Scientist: The target is a DUF218 domain-containing protein from Clostridium: MKVSSLKKADLTNEIIDKMLYEGMEDVEDNGDCIMVLGSMKAHKYRLPKAVSIYQDKRSSKLLVCGGKIISSESGLLSEAEMMRRKALEMGVPDKDILKEELSMTTKENMICSLLVLERAFILKNISNILVVTANYHMRRSLLMAQTYMPNWITFSTCPSDDAITRRDTWYKTEKGYQRVKEEAWKIICYINEKSIPDFEI

The starting design is a 72-residue minibinder: MPRKLSPDESRLLIEVAVKAVAAHVEEARRRGLSEEEYRDDVRFLIREYSPIMRKYGVDVDAFLAELERRLS

In silico complex, binder last:
């Protein structure tokens, strides 16, 4: 069944699970770089997963992405700077942290990161990137990375969980249900706009 | 409001964007696709990169010119 054929009313819990969660597991691949996508709470939910991957020596470089400004105890900081500070607190050496602070959307995370990646690695030297984002965002993030980044680069999914959008509990609260259903609908909209490729579920 | 890229940053973003688009074209050519068959892929990527370049102050005409040179 093509995702492009779905209407909003077709988004049952089973369909949403197949669209967002199925096949997006961390299978413990190694990568040339860990790329952590931005969010308001990425330093709390996404960054610790990325640090665990770094500590397991699955990659030696941690790229933190996101230019949106967050209010914190230390003042106004970008999503990426919040994550960088958290990584430092968790023991990642500063020399292993790369920062992309321009992006405001997931698409911009992918395109703006190319500048940082070229400076740090030279893009042709990158074969595989470990993508860290919230589990329910992973499908769209993977598709965007594959679409907008150079096609010689492969991507491995490394999902993190947050408080309300876990695969096994998202449908148990109104906030979780609405947030996850919005993500599923957003994927359908992007496919119909030809912004990401269609796929089978 | 996003900051504008420096001249050096702009040149590098153009370079990496051209490399990304060229890689898609080179793969299409290796598969035996005609220019008509991969032209839509090029148009799509230009459509996606150009607004982001403009947002950060990158010269889109320079991007397009360099892309044309690379693909010729």
């Amino acid at each position: 069944m093509k995702v492009s054929s779905l209407k909003k009313a077709d988004l049952t819990n089973e369909i949403i699970d197949k669209m967002l969660y199925e096949g997006m597991e961390d299978v413990e691949d190694n990568g040339d770089c860990i790329m952590v996508l931005g969010s308001m709470k990425a330093h709390k939910y996404r960054l610790p997963k990325a640090v665990s991957i770094y500590q397991d020596k699955r990659s030696s470089k941690l790229l933190v992405c996101g230019g949106k400004i967050i209010s914190s105890e230390s003042g106004l900081l970008s999503e990426a700077e919040m994550m960088r500070r958290k990584a430092l607190e968790m023991g990642v050496p500063d020399k292993d942290i790369l920062k992309e602070e321009l992006s405001m959307t997931t698409k911009e995370n992918m395109i703006c990161s190319l500048l940082v990646l070229e400076r740090a690695f030279i893009l042709k030297n990158i074969s595989n990137i470990l993508v860290v984002t919230a589990n329910y965002h992973m499908r769209r993030s993977l598709l965007m990375a594959q679409t907008y980044m150079p096609n010689w680069i492969t991507f491995s999914t490394c999902p993190s969980d947050d408080a309300i959008t876990r695969r096994d509990t998202w449908y148990k609260t109104e906030k979780g249900y609405q947030r996850v259903k919005e993500e599923a609908w957003k994927i359908i909209c992007y496919i119909n706009e030809k912004s990401i490729p269609d796929f089978e579920i | 409001m996003p900051r504008k890229l420096s001249p050096d940053e702009s040149r590098l973003l153009i370079e990496v964007a051209v490399k990304a688009v060229a890689a898609h074209v080179e793969e299409a050519r290796r598969r035996g696709l005609s220019e008509e068959e991969y032209r839509d892929d090029v148009r799509f990527l230009i459509r996606e990169y150009s607004p982001i370049m403009r947002k950060y102050g990158v010269d889109v005409d320079a991007f397009l010119a360099e892309l044309e040179r690379r693909l010729s």

How does it sit?

Colleague: Every structure and outcome here is computed, with no binding measurements behind it. Two binder helices lie against the target. The first covers target L114, L115, E118 and R119 and reaches the P150 to W152 loop. The second meets target K107, E108, I111 and Y148, while the binder's opening loop rests on target L102.

Scientist: How is binding affected by A23->Q?

Colleague: Negatively, the prediction says. Binder A23 makes a backbone hydrogen bond to target N151 and touches W152. Glutamine keeps only the W152 contact, perhaps because it is too long to nestle against this loop.

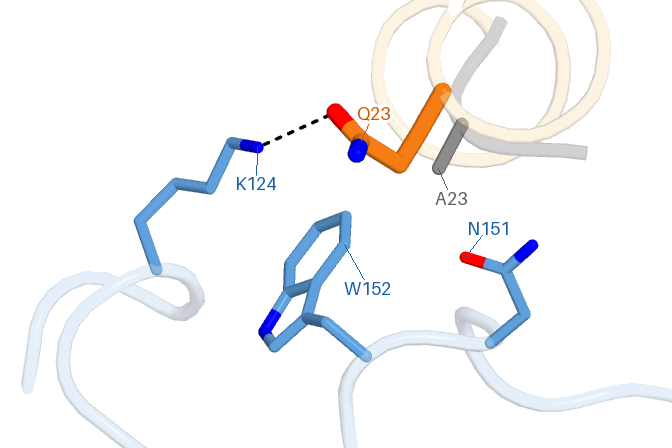
A23->Q beside target N151 and W152, with the old side chain gray, the new one orange and target residues blue. The close-ups each come from a single predicted structure, whose polar contacts are dashed; the description keeps to bonds found in a majority of the models.

Scientist: Where does L12->K land relative to the incumbent, our best design so far?

Colleague: It is predicted to land below it. Leucine lies against target L115, E118 and R119, and lysine loses R119. A positive charge may be unwelcome beside that arginine.

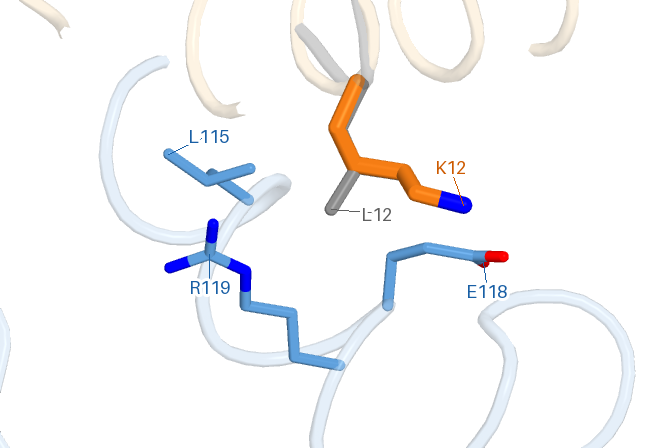
L12->K with target L115, E118 and R119.

Scientist: Is E9->R with L13->H and F44->K an improvement?

Colleague: No, a large predicted step backward. Binder position 9 trades a salt bridge with target R119 for like-charge proximity. Lysine at 44 gives up the ring's contacts with target T147, Y148 and S195, although histidine at 13 gains closer contact with target L115. Either loss could matter.

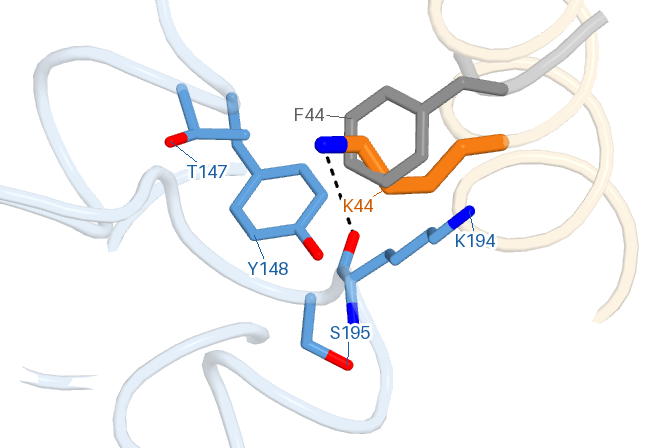
F44->K with target T147, Y148, K194 and S195.

Scientist: Does A23->S make this a weaker binder?

Colleague: No, a stronger one in the model, and it becomes the incumbent. Serine keeps the target W152 contact, adds P150 and hydrogen-bonds to the N151 backbone. Binder E27 and L45 also gain contacts. A small polar side chain seems to fit where glutamine does not.

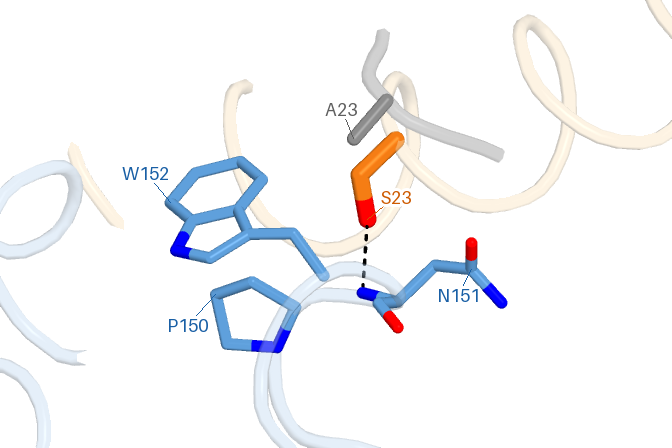
A23->S with target P150, N151 and W152.

Scientist: Do L5->D, E27->K and E48->K together strengthen or weaken the complex?

Colleague: They are predicted to weaken it greatly. Binder position 5 lets go of target L102, while 27 still touches target N151. At 48, a salt bridge to target K107 becomes a pairing of positive charges, and the hydrogen bond to target Y148 disappears. That reversal is a plausible contributor.

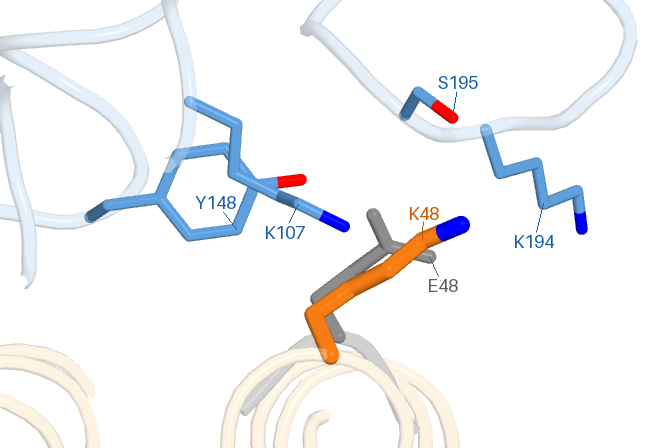
E48->K with target K107, Y148, K194 and S195.

Scientist: What's your verdict on E27->R, L45->I and E48->K?

Colleague: A predicted hindrance. Binder positions 27 and 45 keep their partners. Lysine at 48 finds a hydrogen bond to target S195 but again faces K107, and binder K19 loses its salt bridge to target E118. Suspicion of the lysine grows, though both trials also put a positive charge at 27.

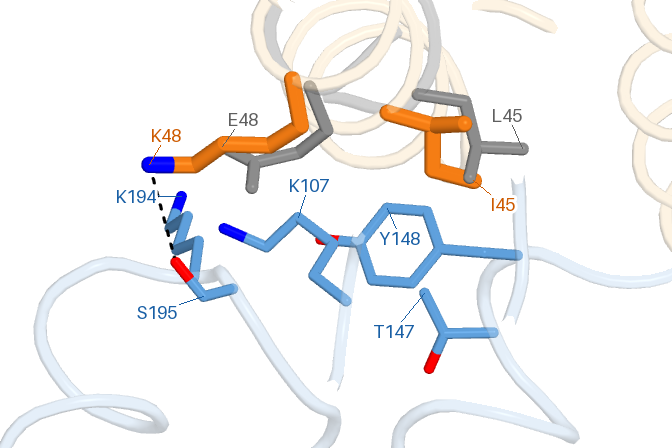
E48->K and L45->I with target K107, T147, Y148 and S195.

Scientist: How does binding respond to S23->F, I52->H and Y56->I?

Colleague: Very negatively in the model, and the binder adopts a different pose. Binder position 23 moves from the target's N151 loop to R119, 52 from around I111 to that loop, and 56 from L102, E108 and C112 to Y148. With everything rearranged, no single swap can be blamed.

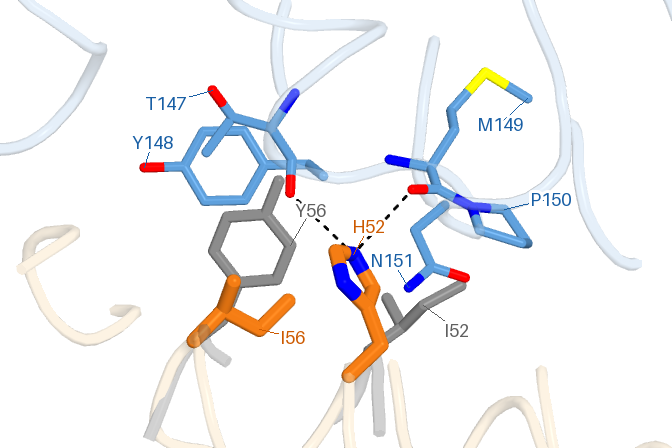
I52->H and Y56->I near target T147 to N151, with the old binder laid onto the new pose.

Scientist: Where does Y49->F land?

Colleague: On par with the incumbent, as computed, so tyrosine stays. Phenylalanine loses the hydrogen bond to the target Y148 backbone but lies against Y148 and still covers I111. The hydroxyl appears dispensable when the ring remains.

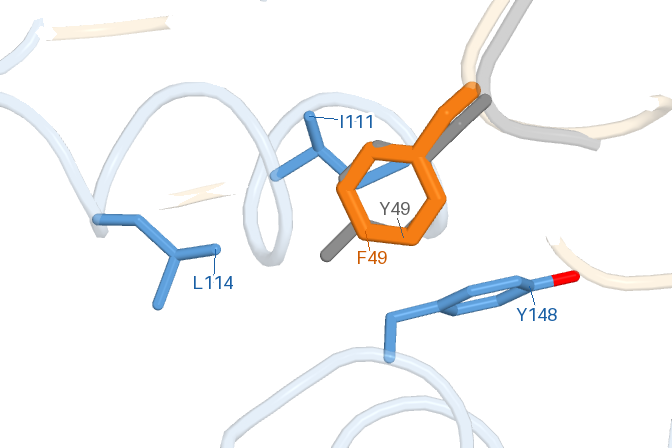
Y49->F with target I111, L114 and Y148.

Scientist: Do V16->I, F44->Y and Y49->K improve on the incumbent?

Colleague: No, they are predicted to fall far behind. Isoleucine at 16 adds target L115, but tyrosine at 44 loses target Y148. Lysine at 49 keeps the backbone hydrogen bond while abandoning target I111. Uncovering those hydrophobic surfaces may be costly, as may losing binder K19's salt bridge.

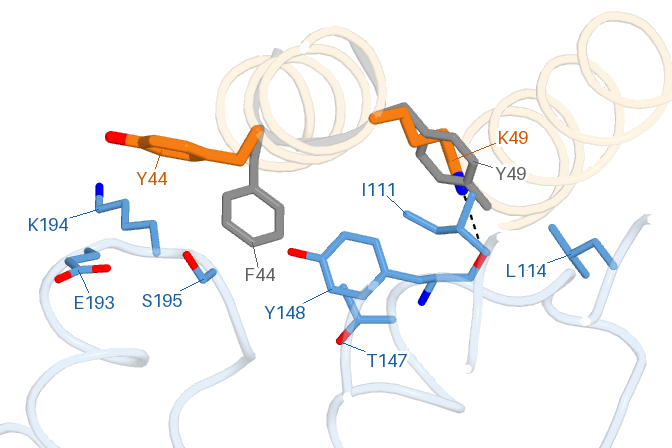
F44->Y and Y49->K with target I111, Y148 and K194.

Scientist: Does L5->V weaken binding?

Colleague: No, predicted binding is about unchanged, and leucine stays. The shorter valine only grazes target L102, so snug contact there seems optional.

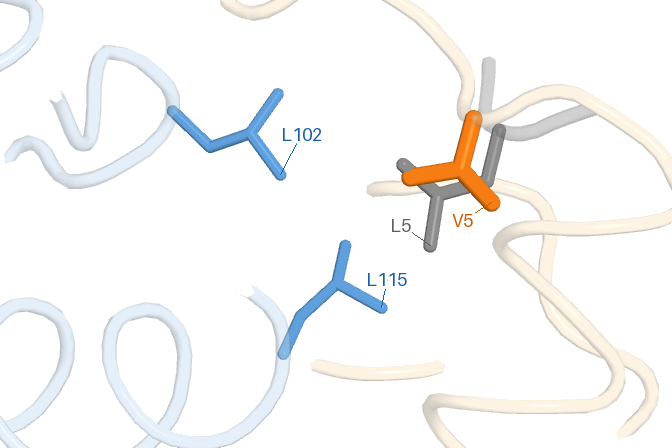
L5->V with target L102 and L115.

Scientist: Does E15->R strengthen or weaken the complex?

Colleague: Neither, by prediction, so it is not kept. It removes a negative charge near target E118, but arginine finds no lasting partner. The apparent repulsion probably costs little.

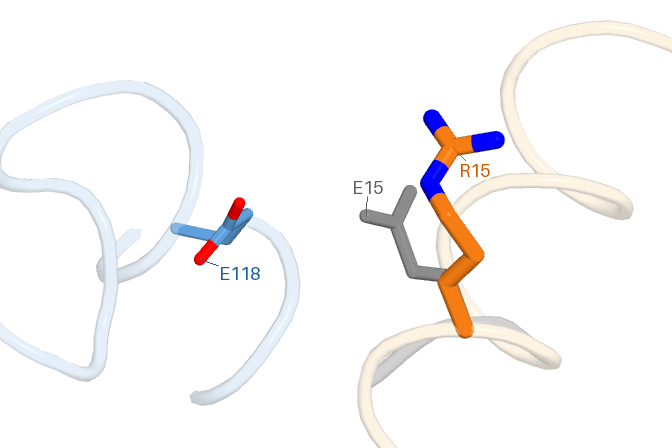
E15->R with target E118.

Scientist: Are E9->P, Y49->W and I52->E a help or a hindrance?

Colleague: A major hindrance in the model. Binder position 9 is by now marginal to the interface, though proline can disturb a helix. Tryptophan adds target L114 but loses the bond to the Y148 backbone. Glutamate at 52 puts a charge against hydrophobic target I111 and beside acidic E108, a likely mismatch.

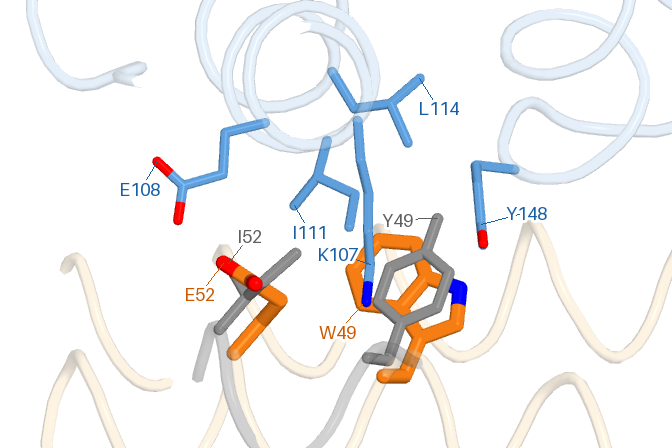
I52->E and Y49->W with target E108, I111, L114 and Y148.

Scientist: What does R3->K do to binding?

Colleague: Nothing much is predicted, and arginine stays. Lysine keeps the contact with target L102 and adds a hydrogen bond to the E101 backbone, without evident benefit.

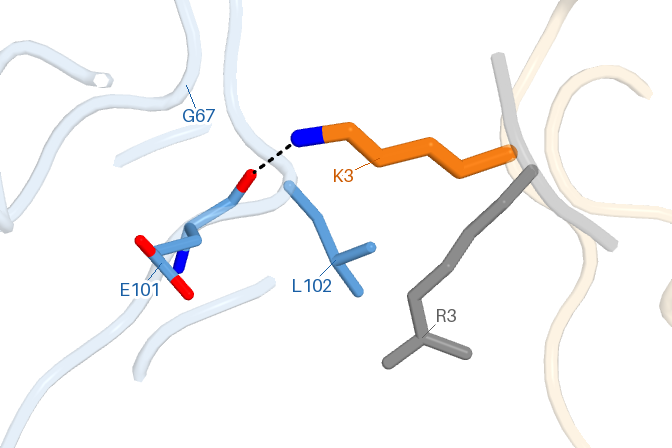
R3->K with target E101 and L102.

Scientist: Where does the variant with L12->I, L13->Y and K55->Y land?

Colleague: Far below the incumbent, as modelled. Isoleucine at 12 keeps only target L115, which tyrosine at 13 merely brushes. Position 55 loses its salt bridge to target E108, binder Y56 its hydrogen bond to E108, and binder K19 its bridge to E118. Leaving those target acids unpartnered may contribute.

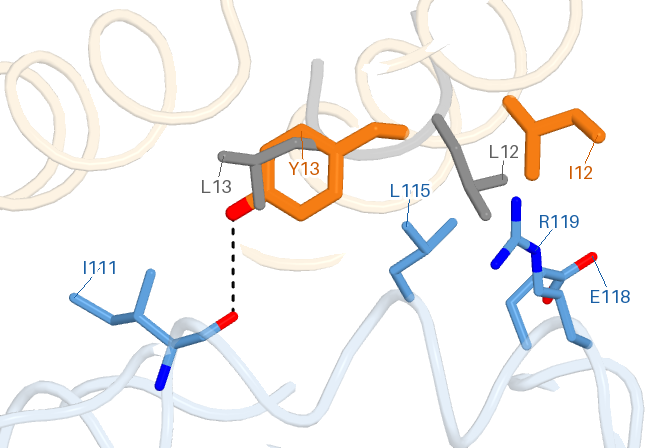
L12->I and L13->Y with target I111, L115, E118 and R119.

Scientist: Are E27->W, E48->D and P51->Q an improvement?

Colleague: Yes, a predicted improvement, and all three enter the incumbent. Aspartate retains the salt bridge to target K107 and hydrogen bond to Y148, and adds a bond to S195. Binder R47 now bonds to the target E193 backbone. Tryptophan touches target N151, as glutamate does. Glutamine makes no lasting contact, but replacing proline may steady the helix. The credit cannot be divided.

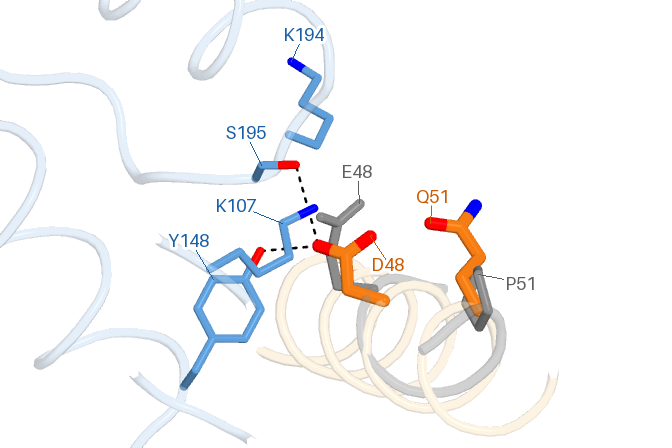
E48->D and P51->Q with target K107, Y148, K194 and S195.

Scientist: Do R3->E, Y49->M and I52->D make a weaker binder?

Colleague: Yes, weaker by prediction. Position 3 slips away from target L102, and methionine touches target Y148 but loses I111 and the backbone bond. Aspartate at 52 gains a salt bridge to target K107, yet binder D48 loses its own, and the new charge sits beside target E108. An acid again looks ill suited there, though it is never tried alone.

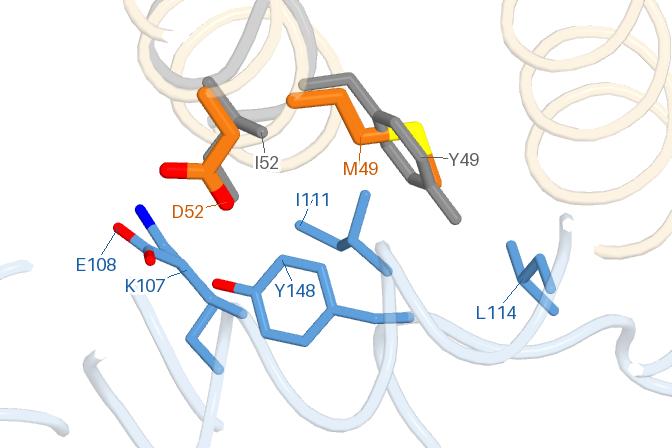
I52->D and Y49->M with target K107, E108, I111 and Y148.

Scientist: Does L12->S strengthen or weaken the complex?

Colleague: Neither in the model, so leucine stays. Serine loses target E118 and R119 and scarcely reaches L115. Lysine's earlier setback therefore probably reflects its charge or length more than lost leucine contacts, although the surrounding design differs.

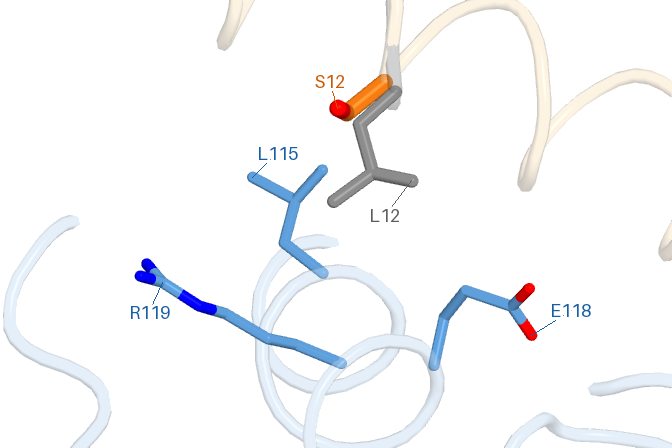
L12->S with target L115, E118 and R119.

Scientist: Which design comes out best overall?

Colleague: The one carrying A23->S, E27->W, E48->D and P51->Q. It is predicted to bind far better than the start, with a confidently modelled interface: MPRKLSPDESRLLIEVAVKAVASHVEWARRRGLSEEEYRDDVRFLIRDYSQIMRKYGVDVDAFLAELERRLS

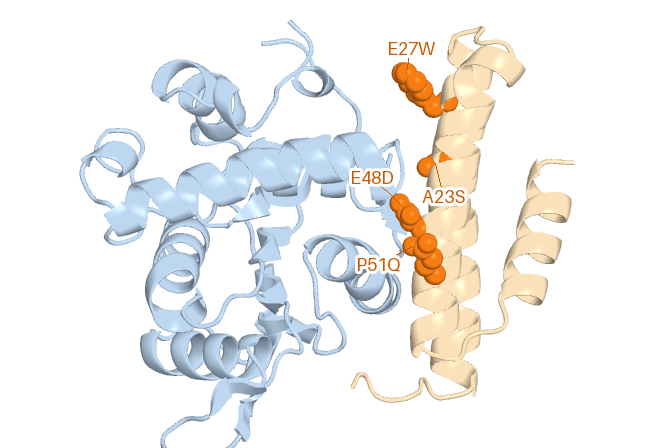
The final complex, with the target pale blue, the binder pale orange and side chains that differ from the start as orange spheres.

Scientist: So what does this target want from a binder?

Colleague: The predictions favor a small polar residue at binder position 23, against the target's P150 to W152 loop, and an acid at 48, facing target K107 and Y148. They favor an aromatic ring at 49 and a hydrophobic residue at 52 over target I111. The best design also keeps V16 on target L114 and L123, K19 paired with target E118, and K55 and Y56 engaging target E108. Apart from 23 and 49, these preferences rest on contacts and combined swaps.

Binder positions 3, 5, 12 and 15 each tolerate a substitution. The predictions argue against glutamine at 23 and lysine at 12 and, more tentatively, against positive charge at 48, acids at 52 and losing the rings at 44, 49 or 56.